Designing a nanobody against a Gracilibacteria DUF7483 domain

The surface covered by this nanobody is built from beta strands and neighbouring loops, with aliphatic and aromatic side chains lying alongside charged ones. It belongs to a DUF7483 domain-containing protein from a Gracilibacteria bacterium. Everything said here about structures and binding comes from computed predictions, not measurements.

Target sequence: MVAYTATANPNRRISHGMGVVPELIINKQRSVGSGWQTYSASLGRSAFLSLNSTVAVNTSFTNIWGISDPTTMDFGVDETNLLTNGATQISYLFATKANISKVGSYTGNG

Starting nanobody: QVQLQESGGGLVQAGGSLRLSCAASGSTIHDLLVGWYRQAPGKQREFVAISFYIILFYAGSVKGRFTISRDNAKNTVYLQMNSLEPEDTAVYYCNVDDDDEEYWGQGTQVTVSA

Backbone model:
Amino acid sequence: MVAYTATANPNRRISHGMGVVPELIINKQRSVGSGWQTYSASLGRSAFLSLNSTVAVNTSFTNIWGISDPTTMDFGVDETNLLTNGATQISYLFATKANISKVGSYTGNG
Amino acid sequence: QVQLQESGGGLVQAGGSLRLSCAASGSTIHDLLVGWYRQAPGKQREFVAISFYIILFYAGSVKGRFTISRDNAKNTVYLQMNSLEPEDTAVYYCNVDDDDEEYWGQGTQVTVSA
Repeated sequence: MVAYTATANPNRRISHGMGVVPELIINKQRSVGSGWQTYSASLGRSAFLSLNSTVAVNTSFTNIWGISDPTTMDFGVDETNLLTNGATQISYLFATKANISKVGSYTGNG
Repeated sequence: QVQLQESGGGLVQAGGSLRLSCAASGSTIHDLLVGWYRQAPGKQREFVAISFYIILFYAGSVKGRFTISRDNAKNTVYLQMNSLEPEDTAVYYCNVDDDDEEYWGQGTQVTVSA
């Protein structure tokens, strides 16, 4: 789990402690009433899922998850198009090769 | 508050099957991120599977052998484990996330003999 505050940066990189490339990122905005925005490696950086009572795939924004793929150390977010400026974000990260339970909760930084 | 109780662990020979159950009480869990994790002695706890809305995601080491599922009427999460290997030996934990709150079960031991 990784925590950060959105800063209206269209190409933001968020650090994570997984040590492997995340393949699924489930992101929740806390201070706003939005659904969960989800990255999937199978759908790519220009698609997101909105997870709520009605699940929808959105492909309207190129590079919604950054101009570069997630790495072993970080992942990208277009905060301008995906997030509300100033809102706190919680991201849950998963990978098929991970030997870790959840990222962020144990590092104190998210 | 959510309380979680795992069951279904035990001793099984390699190639066998087990079905783990995680019964939740205190709140419904069907809108929550639920998962299974495991920890072998001397190792870090590792991700096994998660279920969240239509999303199912598995660790590569268990994909194709393990299936996470839910029964919302029973407020219960399952892990069907097939083709078990000695490397699957661990304590298996159920987990539920509700906003900032993490809930864990007590764990159930699975032991796979060669």

Residues are numbered sequentially along each chain, not by an antibody scheme. At the start, the binder's CDR2 loop lies across the target's Leu24, Ile26, Trp36, Leu51 and Phe94, while aspartates in CDR3 pair with the target's Lys28, Arg30 and Lys102. Each round makes substitutions in the best design so far, called the template, and is judged against it.

Round 1. Y53D and F57S, both in CDR2, are together predicted to be tolerated, with little net change. Asp53 keeps the tyrosine's contacts with the target's Leu51 and Asn52 and adds a hydrogen bond to the Asn52 backbone. Ser57 gives up the phenylalanine's packing against target residues Glu23, Leu24, Phe94, Ala95 and Thr96 for a hydrogen bond to the Thr96 backbone. The pose shifts, and one substitution may be offsetting the other. The starting design remains the template.

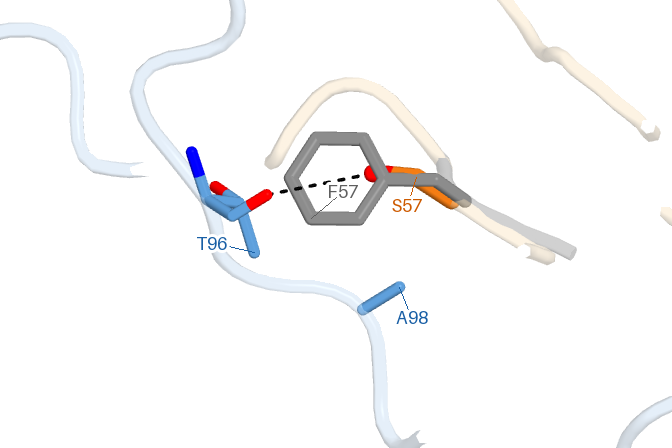
F57S near the target's Thr96 and Ala98, with the old binder laid onto the new pose; the old side chain is gray, the new one orange and target residues blue. Dashes in these pictures mark polar contacts in a single prediction; only those that persist from model to model count as bonds in the text.

Round 2. F57L is predicted to diminish binding severely. The variant cannot be placed on the target with confidence, so its contacts are unknown. Leucine is hydrophobic but lacks a broad, flat ring, and may be unable to span the surface from the target's Leu24 to Phe94 and Thr96. The substitution is dropped.

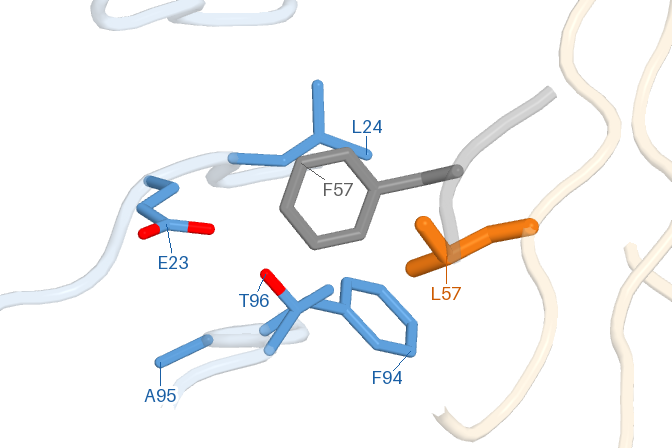
F57L with the target's Glu23, Leu24, Phe94, Ala95 and Thr96.

Round 3. For L33S in CDR1 with Y53F in CDR2, the predicted effect is strongly negative. No reliable binding arrangement emerges. In the template, Leu33 rests on the target's Tyr92, and Tyr53 on its Leu51 and Asn52. Serine removes much of a nonpolar side chain, whereas phenylalanine removes only a hydroxyl. That makes L33S the likelier cause, though the pair cannot be separated. Neither is kept.

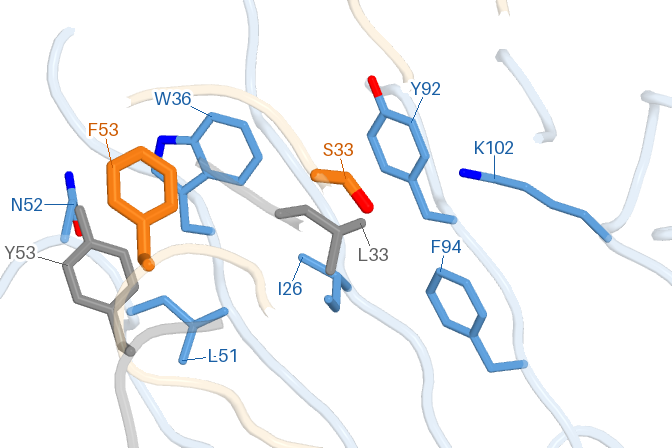
L33S and Y53F with target residues including Trp36, Leu51, Asn52 and Tyr92.

Round 4. F52L in CDR2 is predicted to boost binding. Leucine touches the same target residues as phenylalanine did: Ile26, Trp36 and Leu51. The gains appear nearby, where the binder's Asp31 forms a backbone hydrogen bond with the target's Trp36, Leu33 reaches that same tryptophan, and Ile55 meets the target's Leu49. The smaller side chain plausibly lets its neighbours settle closer. This variant becomes the template.

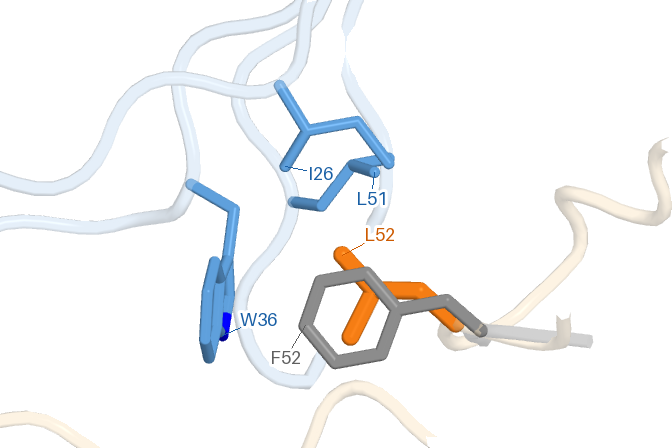
F52L with the target's Ile26, Trp36 and Leu51.

Round 5. F57L, now on the template carrying Leu52, is predicted to be damaging. This time the contacts can be read: leucine retains the target's Phe94 and Thr96 but loses Glu23, Leu24 and Ala95, supporting the idea that it covers too little of the site. The pose shifts, and new contacts from the binder's Asp97 come with losses elsewhere. Phe57 stays.

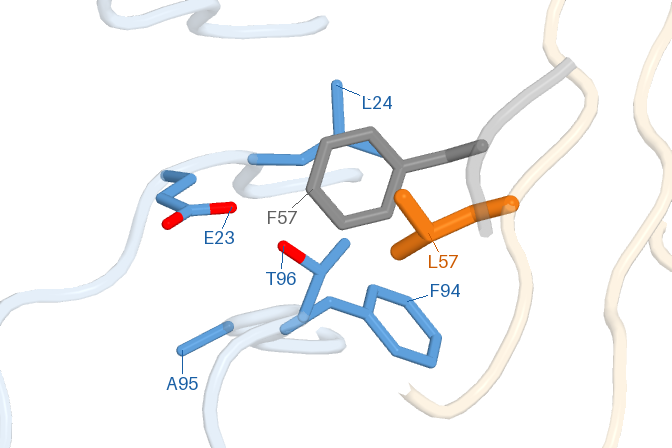
F57L beside target residues Glu23, Leu24, Phe94, Ala95 and Thr96.

Round 6. The predicted effect of L52E is sharply negative, and the binder's placement becomes uncertain. Leu52 sits among the target's Ile26, Trp36 and Leu51. A glutamate there would have to shed water with no positive partner among those residues, a likely reason that it fares worse than either leucine or phenylalanine. The template is unchanged.

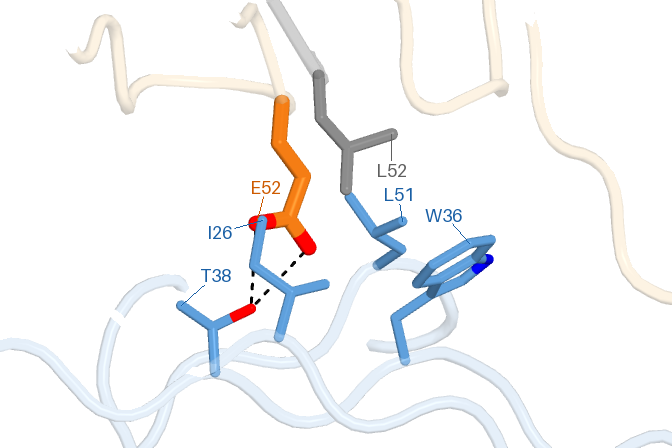
L52E with the target's Ile26, Trp36, Thr38 and Leu51.

Round 7. I55Y in CDR2 is predicted to be highly damaging. Ile55 nestles against the target's Leu24, Leu49 and Leu51, an aliphatic patch well matched to a compact, branched side chain. The tyrosine variant yields no trustworthy pose, so crowding by its longer ring and burial of its hydroxyl are only possible explanations. Isoleucine is retained.

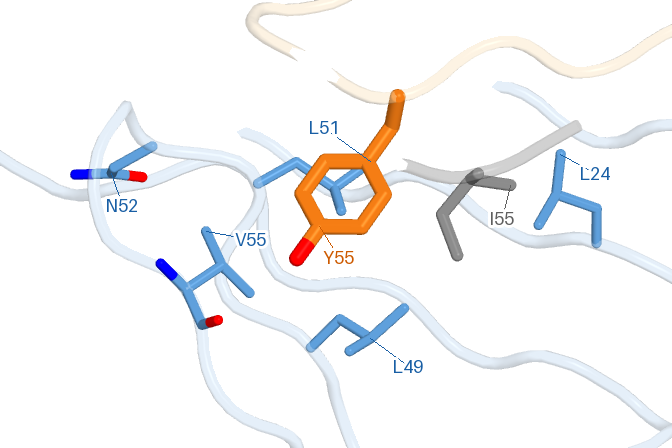
I55Y with the target's Leu24, Leu49, Leu51, Asn52 and Val55.

Round 8. L33P is predicted to diminish binding greatly, leaving no dependable model of the complex. The template's Leu33 lies against the target's Trp36 and Tyr92. Proline has less reach, restricts the backbone and lacks an amide hydrogen. Together with the serine variant of round 3, this suggests that these aromatic rings need a sizeable nonpolar partner. Leu33 stays.

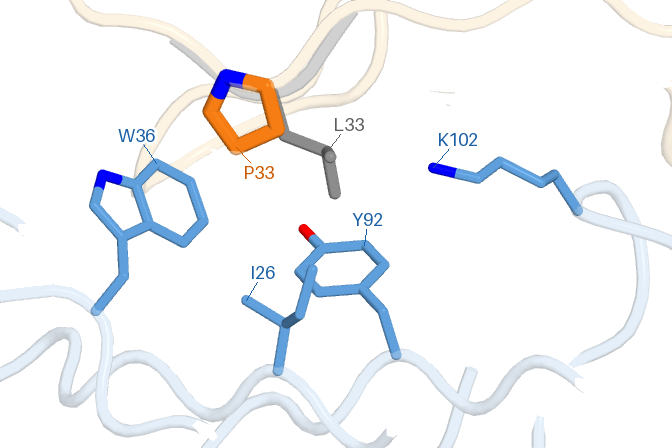
L33P laid onto the earlier design's pose, with the target's Ile26, Trp36, Tyr92 and Lys102.

Round 9. Combining D31F in CDR1 with E102L in CDR3 is predicted to be advantageous. Phe31 only grazes the target's Trp36, where Asp31 made a backbone hydrogen bond. Binder position 102 moves from the target's Lys102 to Tyr92, a suitable partner for leucine. The binder's Asp97 also leaves Lys102, gaining a salt bridge with the target's Arg30, packing against Trp36 and a hydrogen bond to Tyr92. This rearrangement may explain the gain, but neither substitution can be credited alone. Both enter the template.

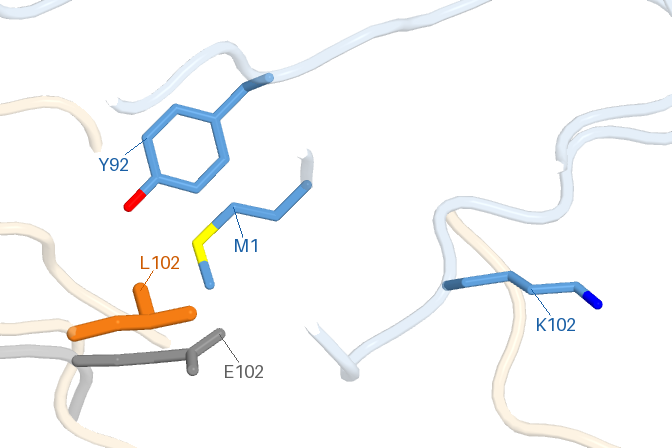
E102L with the target's Met1, Tyr92 and Lys102.

Round 10. F57V has a negative predicted effect. Valine keeps the target's Phe94 and touches Ala98, but loses Glu23, Leu24, Ala95 and Thr96. The backbone hydrogen bond between the binder's Gly60 and the target's Thr96 also disappears. Like leucine, valine seems too small to replace the ring's packing, and it lacks the hydroxyl with which serine bonded to the target. It is not adopted.

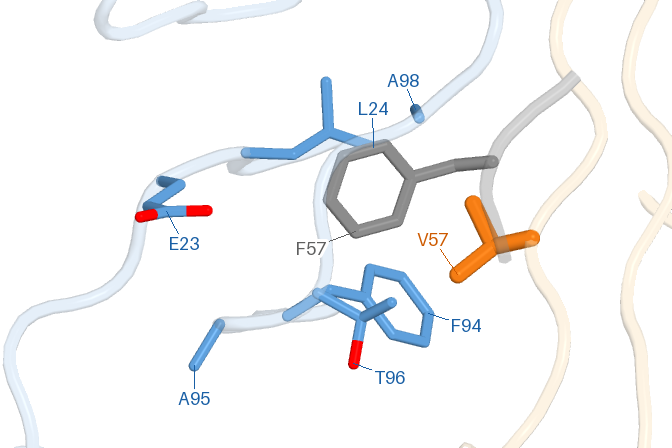
F57V with the target's Glu23, Leu24, Phe94, Ala95, Thr96 and Ala98.

Round 11. F57Y with D97T in CDR3 is predicted to diminish binding markedly. Tyr57 preserves much of the ring's packing and hydrogen-bonds to the target's Glu23 and Thr96 backbone. Thr97, however, only rests on the target's Tyr92, without the aspartate's hydrogen bond or its links to Arg30 and Trp36. The binder's Asp99 loses the target's Lys28, although Asp100 picks up Arg30. The contacts point toward CDR3 as the problem without clearing the tyrosine. Both are discarded.

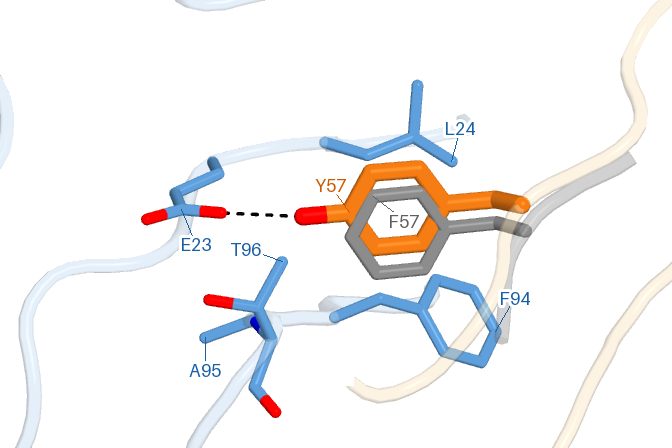
F57Y with the target's Glu23, Leu24, Phe94, Ala95 and Thr96.

Round 12. Together, I54Y in CDR2 and D97R are predicted to be damaging. Binder position 54 trades the target's Val55 for Leu51, and the pose shifts. Arg97 keeps only packing against the target's Tyr92. Placing a positive charge where aspartate paired with the target's Arg30 is probably unfavorable, but the tyrosine may contribute too. The template stands.

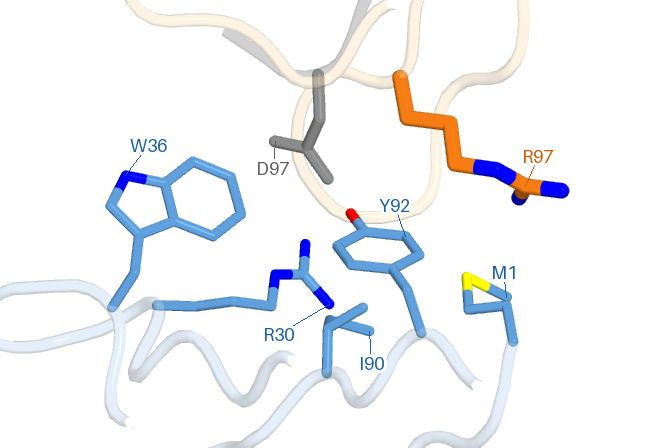
D97R with the target's Met1, Arg30, Trp36, Ile90 and Tyr92.

Round 13. For L52F paired with D97E, the predicted effect is negative. Phe52 contacts the same residues as leucine, but the binder's Leu33 loses the target's Trp36, reversing a gain from round 4. Glu97 keeps the hydrogen bond to the target's Tyr92 but switches its salt bridge from Arg30 to Lys28, which the binder's Asp99 gives up. Restoring phenylalanine could account for the decline, so glutamate's own effect remains unclear. Neither goes forward.

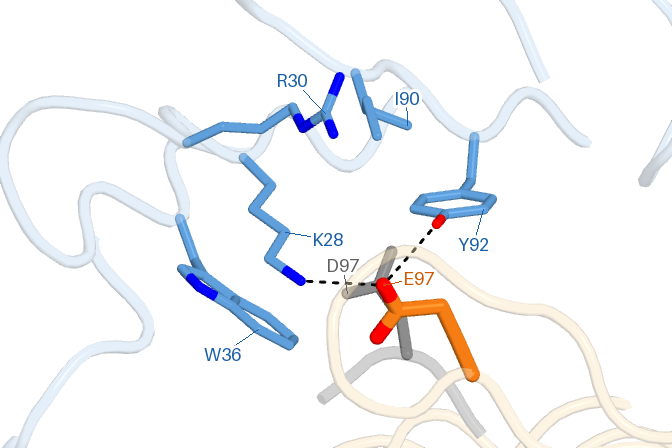
D97E with the target's Lys28, Arg30, Trp36, Ile90 and Tyr92.

Round 14. Y53S is predicted to boost binding. Serine keeps contact with the target's Leu51 while giving up the tyrosine's contacts with Asn52 and Val55, including a hydrogen bond to the Asn52 backbone. The pose shifts, and the binder's Phe31 now packs against the target's Asn52 and Ser53 and forms a backbone hydrogen bond with Trp36. Removing the bulky ring apparently makes room for CDR1. This variant is the new template.

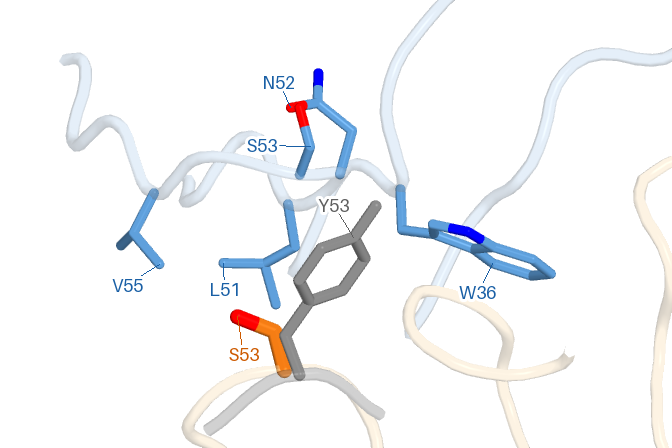
Y53S with the target's Trp36, Leu51, Asn52, Ser53 and Val55.

Round 15. F57M is predicted to be very damaging. Methionine retains the target's Leu24, Phe94 and Thr96, exchanging Glu23 and Ala95 for Lys97 and Ala98. The pose shifts, and the binder's Ile55 loses the target's Leu49. A flexible chain may position CDR2 less well than a ring, but the contacts alone do not explain so large a decline. Phe57 is kept.

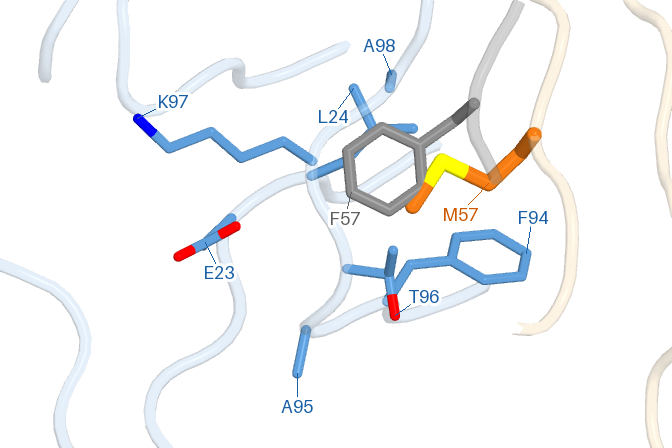
F57M with target residues including Leu24, Phe94, Thr96, Lys97 and Ala98.

Round 16. F31D, restoring the starting residue, is predicted to diminish binding. Aspartate keeps the backbone hydrogen bond to the target's Trp36 and still touches its Ser53, but loses Asn52 as the pose shifts. This single change shows that phenylalanine is favored in the present template, probably because its ring covers more of that target loop. Phe31 remains.

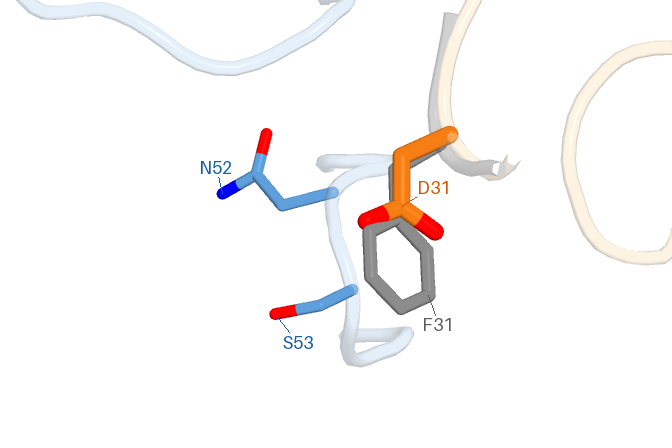
F31D with the target's Asn52 and Ser53.

Round 17. F31G together with D97K has a strongly negative predicted effect. Glycine preserves the backbone hydrogen bond to the target's Trp36 but has no side chain to meet its Asn52 and Ser53. Lys97, like arginine earlier, only packs against the target's Tyr92. The pose shifts, and the binder's Asp99 loses its backbone hydrogen bond with the target's Arg30. Lost packing and reversed charge could both contribute, and neither substitution is kept.

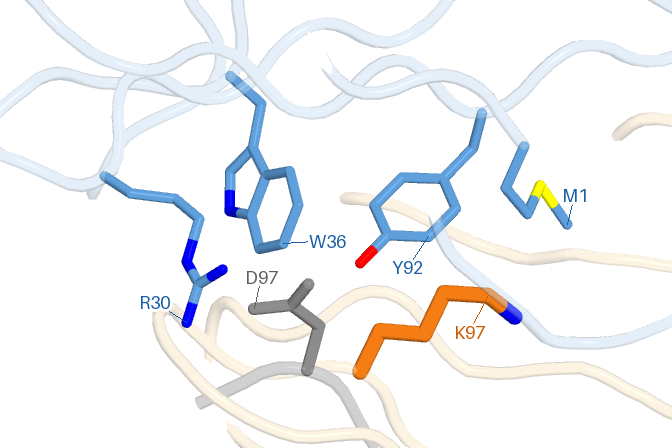
D97K with the target's Met1, Arg30, Trp36 and Tyr92.

The best design is the template from round 14, carrying D31F, F52L, Y53S and E102L. It is predicted to bind far better than the starting nanobody, and its interface is modelled with confidence.

Final sequence: QVQLQESGGGLVQAGGSLRLSCAASGSTIHFLLVGWYRQAPGKQREFVAISLSIILFYAGSVKGRFTISRDNAKNTVYLQMNSLEPEDTAVYYCNVDDDDELYWGQGTQVTVSA

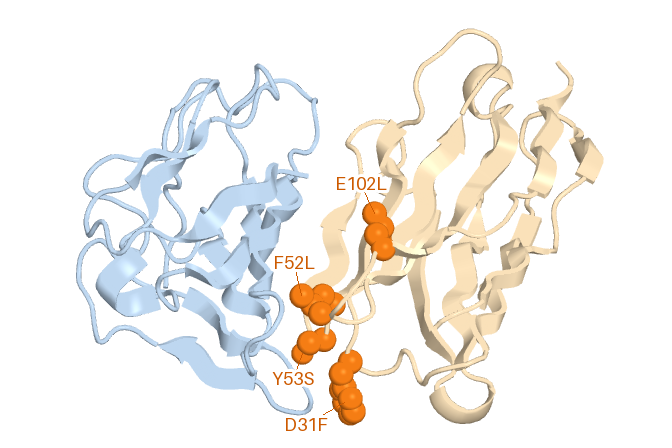
The final complex, with the target pale blue, the binder pale orange and side chains that differ from the start as orange spheres.

On this target, the predictions favor a closely fitted hydrophobic centre. The binder's Leu52 and Leu33 cover the target's Ile26 and Trp36, with Leu33 also reaching Tyr92, while Ile55 fits against Leu24, Leu49 and Leu51. At binder position 57, phenylalanine spans the surface from the target's Leu24 to Phe94 and fares better than leucine, valine or methionine; serine is tolerated in its only test, alongside Y53D. A small residue at binder position 53 appears to let Phe31 reach the target's Asn52 loop.

Beside this centre, the predictions favor acidic residues, with the binder's Asp97 facing the target's Arg30 and Tyr92, and Asp99 facing Lys28. Every replacement of Asp97 fares worse, though each comes with a second substitution. Leu102 is part of a favorable pair, but its own contribution is unresolved. The changes to avoid are a charge at binder position 52, a bulky ring at 55, proline or probably serine at 33, aliphatic replacements at 57 and, probably, a positive charge at 97.